# Substitutions in an antibody Fv modelled against a clostridial cupin domain protein

The target, a cupin domain protein from Clostridia: MKISFDTIAESAIENFKGGEGTFHVHMFQDMNNKIMRGRLVPGSSIGTHMHETNSEIIYVLSGVGTMEYEDTKEKLYPGDCHYCPQGATHSLSNEGSEDLIFFAVVPEHEH

The starting antibody Fv: VH: QVQLQESGPGLVKPSETLSLTCTVSGSSLTNPLVHWVRQPPGKGLEGLGVIDQLGRTLYNSALMSRVTISKDNSKSQVSLKMSSLTAADTAVYYCARTPDIPTEDVWGQGTTVTVSS VL: DIQMTQSPSSLSASLGDRVTISCSASQGIDVDLNWYQQKPDGTVKLLIYYTSNLESGVPSRFSGSGSGTDYTLTISSLQPEDIATYYCQQSKKPIATFGGGTKLEIK

Predicted starting complex, target first:
């Protein structure tokens, strides 16, 4: 099946996972996956959280992300793919001057 | 706009099988999940189970031996079957879309089912 | 299954009062918590999603907060139309589970 994110209404989520500012998202969700195109404006973030029953794959489309993963911190540029395995902790912030736009999948491993 | 409508018998006998249908009209681009939820008289909401676009299901663990949810995509219908009915199964039964994201949170009107001899 | 415990089960308050309703999960739910309002006519509607985000058209007197296992719904100044039963619901797992409900009345 095709998911056309441009046809999905953008939602705005304040302080997502305890982060700063607004997370903008086009999300499709079924029983096994959350599949999304996300946007963080400069200064906004998705807060630190652990993936207990799932994992997350984040592919940067434009802008620059700052990923805190466990005890490490790294920049994500367009074309980079971040993988947060089940049981790991991470956060994503936009410390840059342009919107951070990314594709993400949250596959569920336990029901 | 997504709309849901429950239908089925209002009165059923103990030990029989309840069969309800949820007719789904309109399109959902964000959340294909359909939930069945019930509310006994004077009591709270209880989730029964959920079905996705491919017919995969998850059930309330307390009820999973008695509950079957299925779908017929050609009729845009989701069905609930519940076996071995007792008076405790008397409730209003709803079908709903209850996504993580609010753009498609929609509930049917509910249908009242009475389990009585 | 994630068990949701809601308190109080019923509450009477005067118009203009600040009302607080509590919800506790049997395990951490990472702010994946919704609040629903059920009017006396049985109509169920979403008020708050992801702990603190108001659904479109919900008055600003409603607010939510919490993290981990403990969450609250607050009505800052109770209005007559707020007579309803309120339910918390976790969305961490696809199978929905609800709190036992809080019946709110105006005295």
């Amino acid at each position: 099946m095709k998911i056309s994110f441009d046809t999905i209404a953008e939602s705005a989520i304040e302080n997502f996972k305890g982060g700063e500012g607004t997370f903008h998202v086009h999300m499709f969700q079924d029983m096994n996956n959350k599949i999304m195109r996300g946007r963080l404006v400069p200064g906004s973030s998705i807060g630190t959280h652990m993936h207990e029953t799932n994992s997350e794959i984040i592919y940067v489309l434009s802008g620059v992300g700052t990923m805190e993963y466990e005890d490490t911190k790294e920049k994500l540029y367009p074309g980079d793919c971040h993988y947060c395995p089940q049981g790991a902790t991470h956060s994503l912030s936009n410390e840059g001057s342009e919107d951070l736009i990314f594709f993400a999948v949250v596959p569920e491993h336990e029901h | 706009q997504v709309q849901l409508q429950e239908s089925g018998p209002g009165l059923v006998k103990p030990s029989e099988t309840l069969s309800l249908t949820c007719t789904v009209s309109g399109s959902s681009l964000t959340n294909p999940l359909v939930h069945w939820v019930r509310q006994p008289p004077g009591k709270g909401l209880e989730g029964l189970g959920v079905i996705d676009q491919l017919g995969r299901t998850l059930y309330n663990s307390a009820l999973m031996s008695r509950v079957t949810i299925s779908k017929d995509n050609s009729k845009s219908q989701v069905s609930l079957k519940m076996s071995s009915l007792t008076a405790a199964d008397t409730a209003v039964y709803y079908c709903a879309r209850t996504p993580d994201i609010p753009t498609e949170d929609v509930w049917g009107q509910g249908t009242t089912v009475t389990v009585s001899s | 299954d994630i068990q949701m415990t809601q308190s109080p089960s019923s509450l009477s308050a005067s118009l203009g009062d600040r009302v607080t309703i509590s919800c506790s999960a049997s395990q951490g739910i990472d702010v994946d918590l919704n609040w629903y309002q059920q009017k006396p006519d049985g109509t169920v509607k979403l008020l708050i999603y992801y702990t603190s985000n108001l659904e479109s058209g919900v008055p600003s007197r409603f607010s939510g907060s919490g993290s981990g296992t403990d969450y609250t719904l607050t009505i800052s100044s109770l209005q007559p139309e707020d007579i309803a039963t309120y339910y918390c619901q976790q969305s961490k797992k696809p199978i929905a589970t609800f709190g036992g409900g809080t019946k709110l009345e105006i005295k």

Antibody residues are marked HC (heavy chain) or LC (light chain) and numbered sequentially along each chain. Every structure and binding effect below came from prediction and is at best a plausible estimate, since nothing was measured.

The site combined strands and loops. The heavy chain covered target Met27 through Met31, with salt bridges from HC Arg56 to target Asp30 and from HC Asp100 to target Lys34. The light chain lay against target Ile13 and Phe16, while LC Asp32 paired with target Lys17. The starting Fv served as the current lead until a design outscored it.

## HC Asn31Tyr

HC Asn31Tyr was predicted to be neutral. The CDR-H1 asparagine had only grazed target Gln29, and tyrosine found no lasting partner. Nearby, HC Leu33 gained contact with Gln29 while HC Thr30 lost its backbone hydrogen bond to it. The current lead was unchanged.

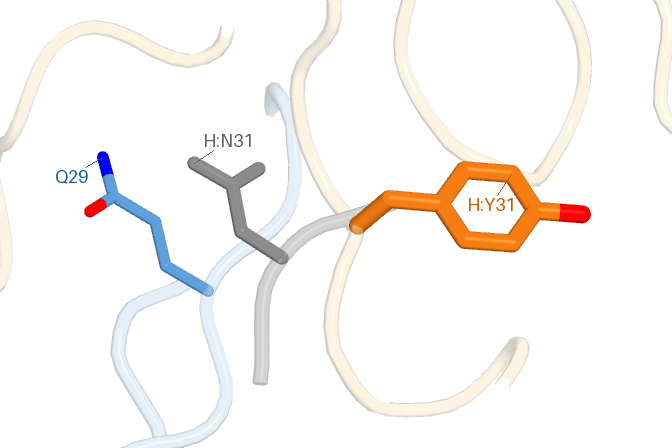
HC Asn31Tyr near target Gln29, with the old side chain gray, the new one orange and the target blue. In every panel, a dashed line is a polar contact in that particular model; the text counts only contacts that most of the models share.

## LC Tyr50Phe

The calculation rated LC Tyr50Phe level with the current lead, and it was not adopted. Phenylalanine rested against target Ile13 and Phe16 just as tyrosine had, suggesting that this nonpolar patch needed the CDR-L2 ring but not its hydroxyl.

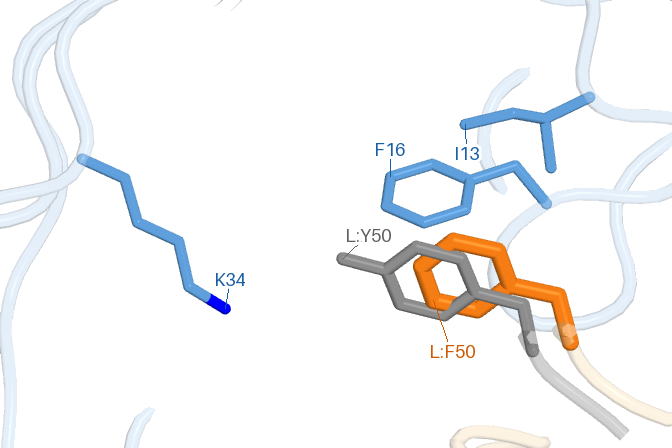
LC Tyr50Phe with target Ile13, Phe16 and Lys34.

## HC Asn31Leu

HC Asn31Leu was predicted to be tolerated, without displacing the current lead. Like tyrosine, leucine made no stable contact, and neighboring contacts shifted: HC Thr30 lost target Ile8 and Gln29, while HC Gln53 reached target Met1. The side chain at HC 31 apparently contributed little.

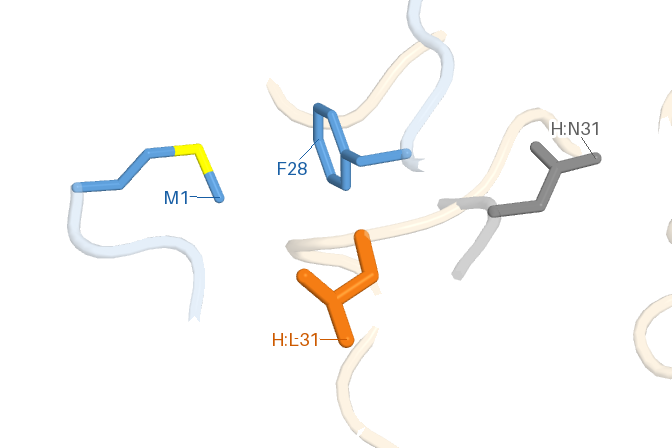
HC Asn31Leu near target Met1 and Phe28, with the old binder superimposed on the new pose.

## HC Leu33Arg/Arg56Tyr/Ile101Leu

Together, HC Leu33Arg/Arg56Tyr/Ile101Leu scored about even with the current lead and were left behind. HC Arg33 replaced leucine's packing on target Asp30 and Met31 with a Gln29 contact and a hydrogen bond to the Asp30 backbone. HC Tyr56 exchanged the Asp30 salt bridge for packing on Met31, and HC Leu101 still touched target Met27. Gains and losses may have cancelled.

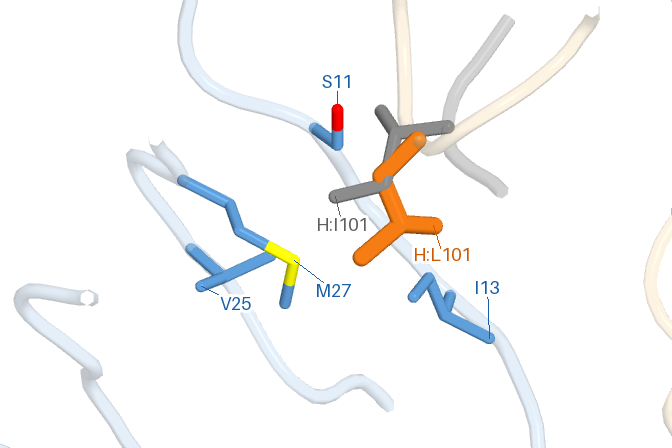
HC Ile101Leu with target Ser11, Ile13, Val25 and Met27.

## HC Val50Ile/Thr103Leu and LC Asp32Asn

HC Val50Ile/Thr103Leu with LC Asp32Asn was predicted to be deleterious. HC Ile50 remained at the fringe of target Met31, and HC Leu103 made fuller contact with target Ala9 and Ser11 than threonine had. Uncharged LC Asn32, however, could not maintain the salt bridge to target Lys17. That loss was a plausible cause, though it was not isolated.

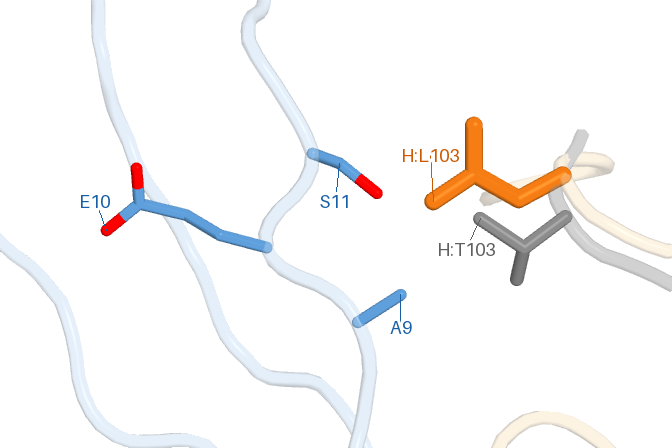
HC Thr103Leu with target Ala9, Glu10 and Ser11.

## LC Tyr50Asp

LC Tyr50Asp was strongly disfavored by the calculation, which could not place the antibody reliably. Aspartate removed the ring that had covered target Ile13 and Phe16. A short, charged side chain probably suited that patch poorly, since it offers little nonpolar surface and is costly to strip of water.

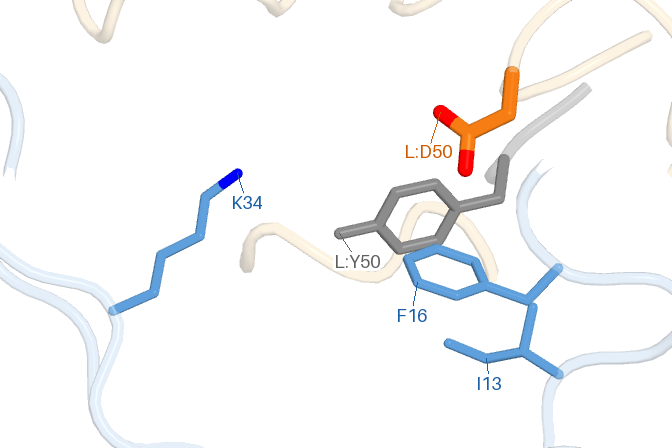
LC Tyr50Asp with target Ile13, Phe16 and Lys34.

## HC Thr30Ser

HC Thr30Ser was predicted to be neutral, so threonine stayed. Serine preserved both the packing on target Ile8 and the hydrogen bond to target Gln29. That bond joined backbone to backbone, which may explain why threonine's methyl group was dispensable.

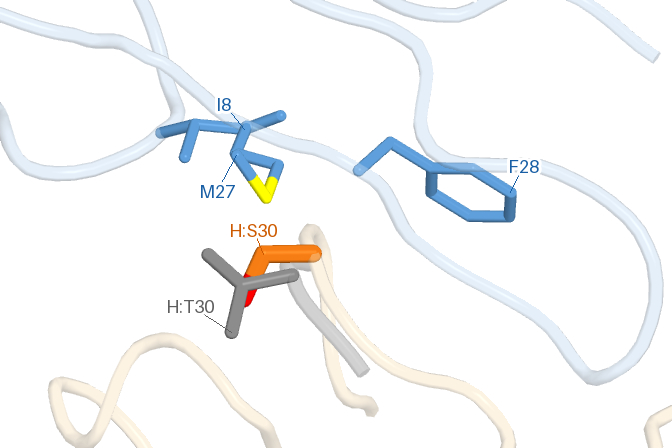
HC Thr30Ser with target Ile8, Met27 and Phe28.

## HC Asp52His/Ile101Leu and LC Asn53His

HC Asp52His/Ile101Leu with LC Asn53His scored far below the current lead and yielded no trustworthy pose. HC Asp52 had touched target Met31, despite the like charge of nearby Asp30. LC Asn53 had contacted target Ile13 and hydrogen-bonded to the Glu14 backbone. Because HC Leu101 had kept its Met27 contact in an earlier, tolerated design, the bulkier histidines were the likelier suspects.

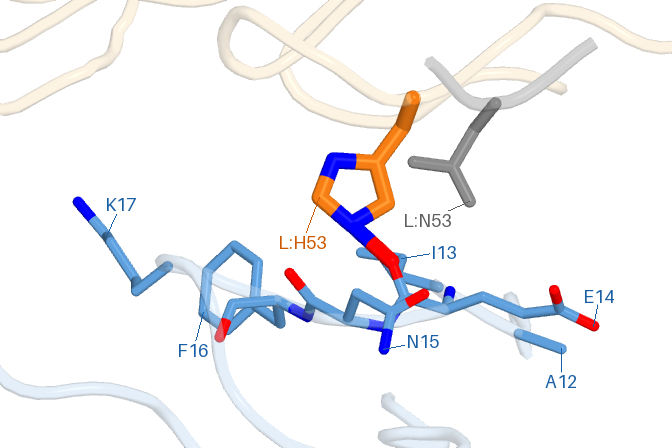
LC Asn53His beside target Ala12 through Lys17.

## HC Ile51Glu

HC Ile51Glu was predicted to be tolerated, leaving the current lead in place. Either side chain merely brushed target Met31, so the added charge probably lay outside the main contact surface. HC Gln53 lost its hydrogen bond to target Asp30 at no evident cost.

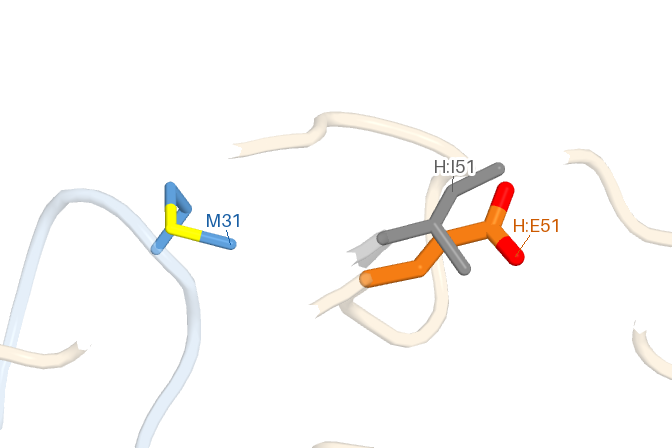
HC Ile51Glu near target Met31.

## HC Leu33Ile/Leu58Val and LC Asp30Phe

HC Leu33Ile/Leu58Val with LC Asp30Phe was predicted to be severely damaging, and no dependable complex emerged. Both leucines had flanked target Met31, with HC Leu58 also reaching target His111, while LC Asp30 had made a backbone hydrogen bond with target Lys17. Branching closer to the backbone may have spoiled the fit around Met31, or phenylalanine may have disturbed CDR-L1; the design could not distinguish these.

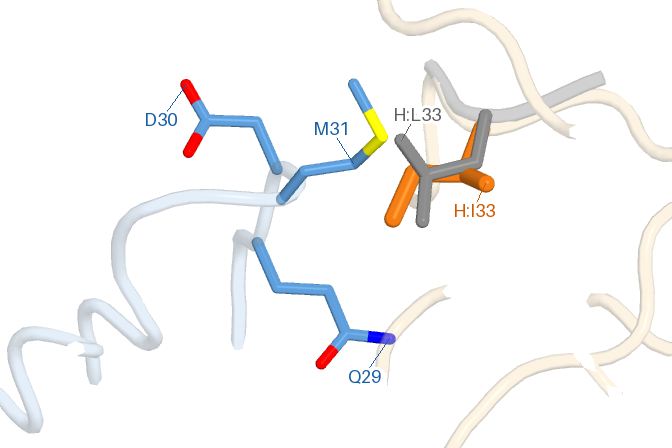
HC Leu33Ile with target Gln29, Asp30 and Met31.

## HC Leu33Ser/Asp100Glu and LC Asp32Gly

The calculation disfavored HC Leu33Ser/Asp100Glu with LC Asp32Gly. Small HC Ser33 scarcely reached target Asp30 and Met31, whereas HC Glu100 retained the salt bridge to target Lys34. LC Gly32 lost the bridge to target Lys17, although LC Asp30 formed one instead. Both designs lacking LC Asp32 thus scored lower, but the thinner packing at HC 33 could also have mattered here.

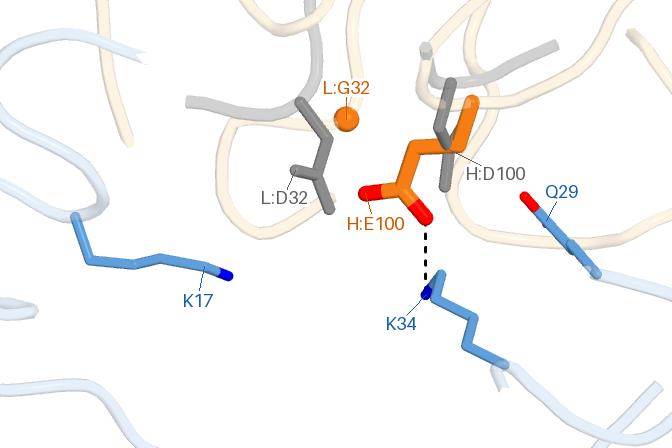
HC Asp100Glu and LC Asp32Gly with target Lys17, Gln29 and Lys34.

## HC Arg56Asn

HC Arg56Asn was predicted to be advantageous, and this design became the current lead. In CDR-H2, asparagine gave up the salt bridge to target Asp30 and settled against target Met31; the HC Gln53 hydrogen bond to Asp30 also disappeared. Exposed salt bridges can contribute little, and a compact, neutral residue may have fitted better. Touching Met31 was probably not the whole explanation, since HC Tyr56 had done so in a design with no net gain.

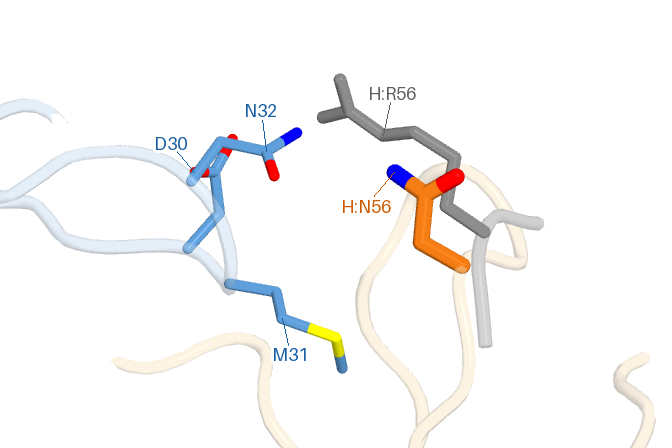
HC Arg56Asn with target Asp30, Met31 and Asn32.

## HC Thr103Asp and LC Val31Thr/Pro94Leu

Added to HC Asn56, the combination of HC Thr103Asp and LC Val31Thr/Pro94Leu was predicted to be beneficial, and all three passed into the current lead. HC Asp103 lost threonine's faint contact with target Ser11, and LC Thr31 touched target Lys17 more lightly than valine had. LC Leu94, in CDR-L3, lay against target Met31 as proline had. Leucine may have matched the flexible methionine better, but the contacts did not clearly explain the gain or assign it to one substitution.

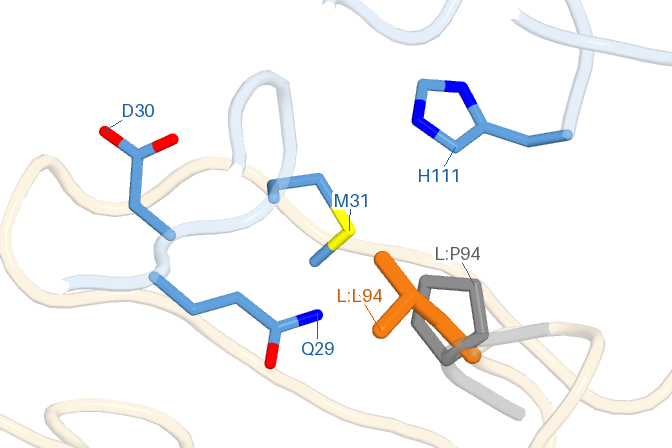
LC Pro94Leu with target Gln29, Asp30, Met31 and His111.

## LC Thr31His

LC Thr31His scored below the current lead. Histidine only skimmed target Lys17 and Gly18, as threonine had, so the contacts offered no explanation. Its larger ring may have been awkward beside that loop.

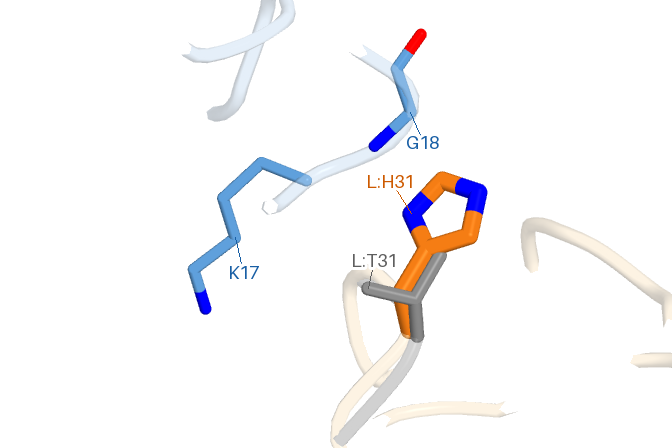
LC Thr31His near target Lys17 and Gly18.

## LC Ile95Leu

LC Ile95Leu was predicted to be neutral and was not carried forward. Neither isomer made persistent contact with the target, consistent with a conservative change away from the binding surface.

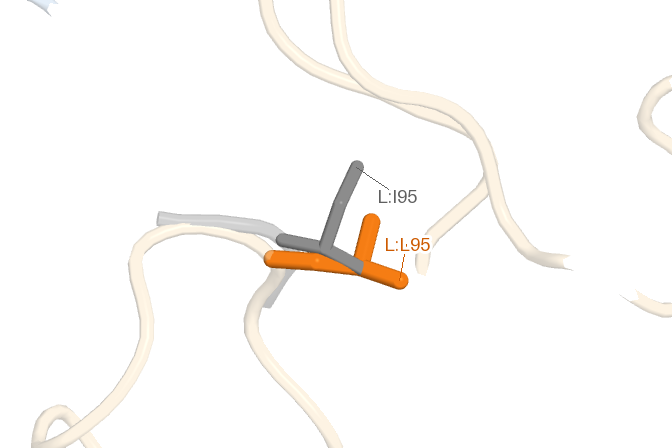
LC Ile95Leu, with no target residue close enough to be drawn.

## LC Tyr50Trp

LC Tyr50Trp was predicted to be highly deleterious. Tryptophan still met target Ile13 and Phe16, so lost contact did not account for the drop. Since phenylalanine was tolerated and aspartate was not, the patch seemed to prefer a single aromatic ring, with the larger indole perhaps fitting poorly.

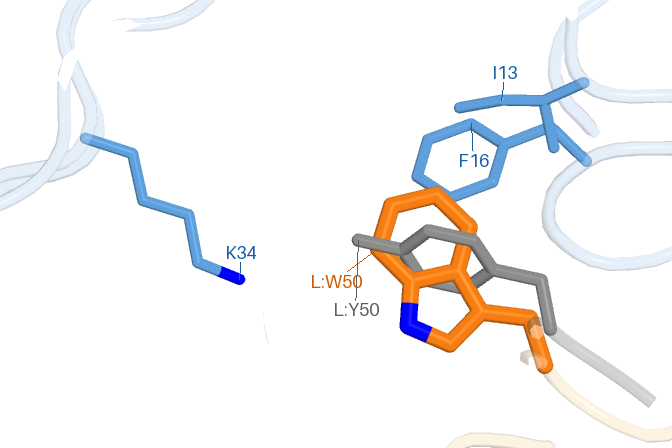
LC Tyr50Trp with target Ile13, Phe16 and Lys34.

## The final design and the target's preferences

The best design overall carried HC Arg56Asn/Thr103Asp and LC Val31Thr/Pro94Leu. It scored far above the starting Fv, with a predicted interface of moderate confidence.

Its sequence: VH: QVQLQESGPGLVKPSETLSLTCTVSGSSLTNPLVHWVRQPPGKGLEGLGVIDQLGNTLYNSALMSRVTISKDNSKSQVSLKMSSLTAADTAVYYCARTPDIPDEDVWGQGTTVTVSS VL: DIQMTQSPSSLSASLGDRVTISCSASQGIDTDLNWYQQKPDGTVKLLIYYTSNLESGVPSRFSGSGSGTDYTLTISSLQPEDIATYYCQQSKKLIATFGGGTKLEIK

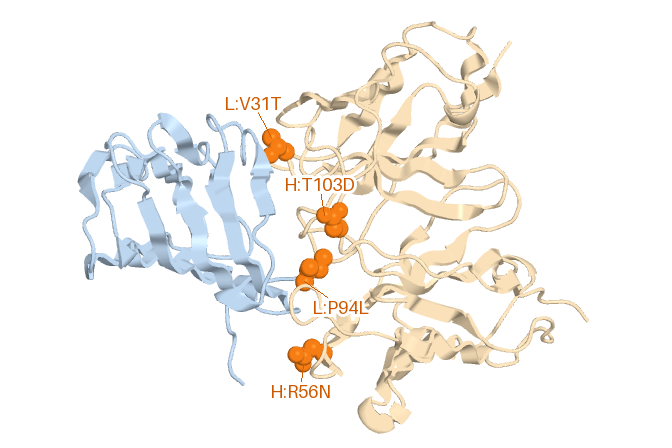
The final complex, with the target pale blue, the binder pale orange and the side chains that differ from the start as orange spheres.

On the light-chain side, the predictions favored tyrosine or phenylalanine at LC 50 over target Ile13 and Phe16, and strongly disfavored aspartate or tryptophan. Threonine was preferred to histidine at LC 31.

Around target Met31, they favored HC Asn56 over an arginine paired with target Asp30, alongside the nonpolar packing of HC Leu58 and LC Leu94. The modelled interface also rested on acidic partners for the target's lysines, LC Asp32 for Lys17 and HC Asp100 for Lys34, and on an aliphatic side chain at HC 101 against target Met27. HC 30, HC 31, HC 51 and LC 95 accepted the substitutions tried without gain.

On weaker evidence, drawn from combined substitutions, the predictions argued against removing the charge at LC 32, placing histidines at HC 52 and LC 53, or using serine or isoleucine at HC 33, valine at HC 58 or phenylalanine at LC 30.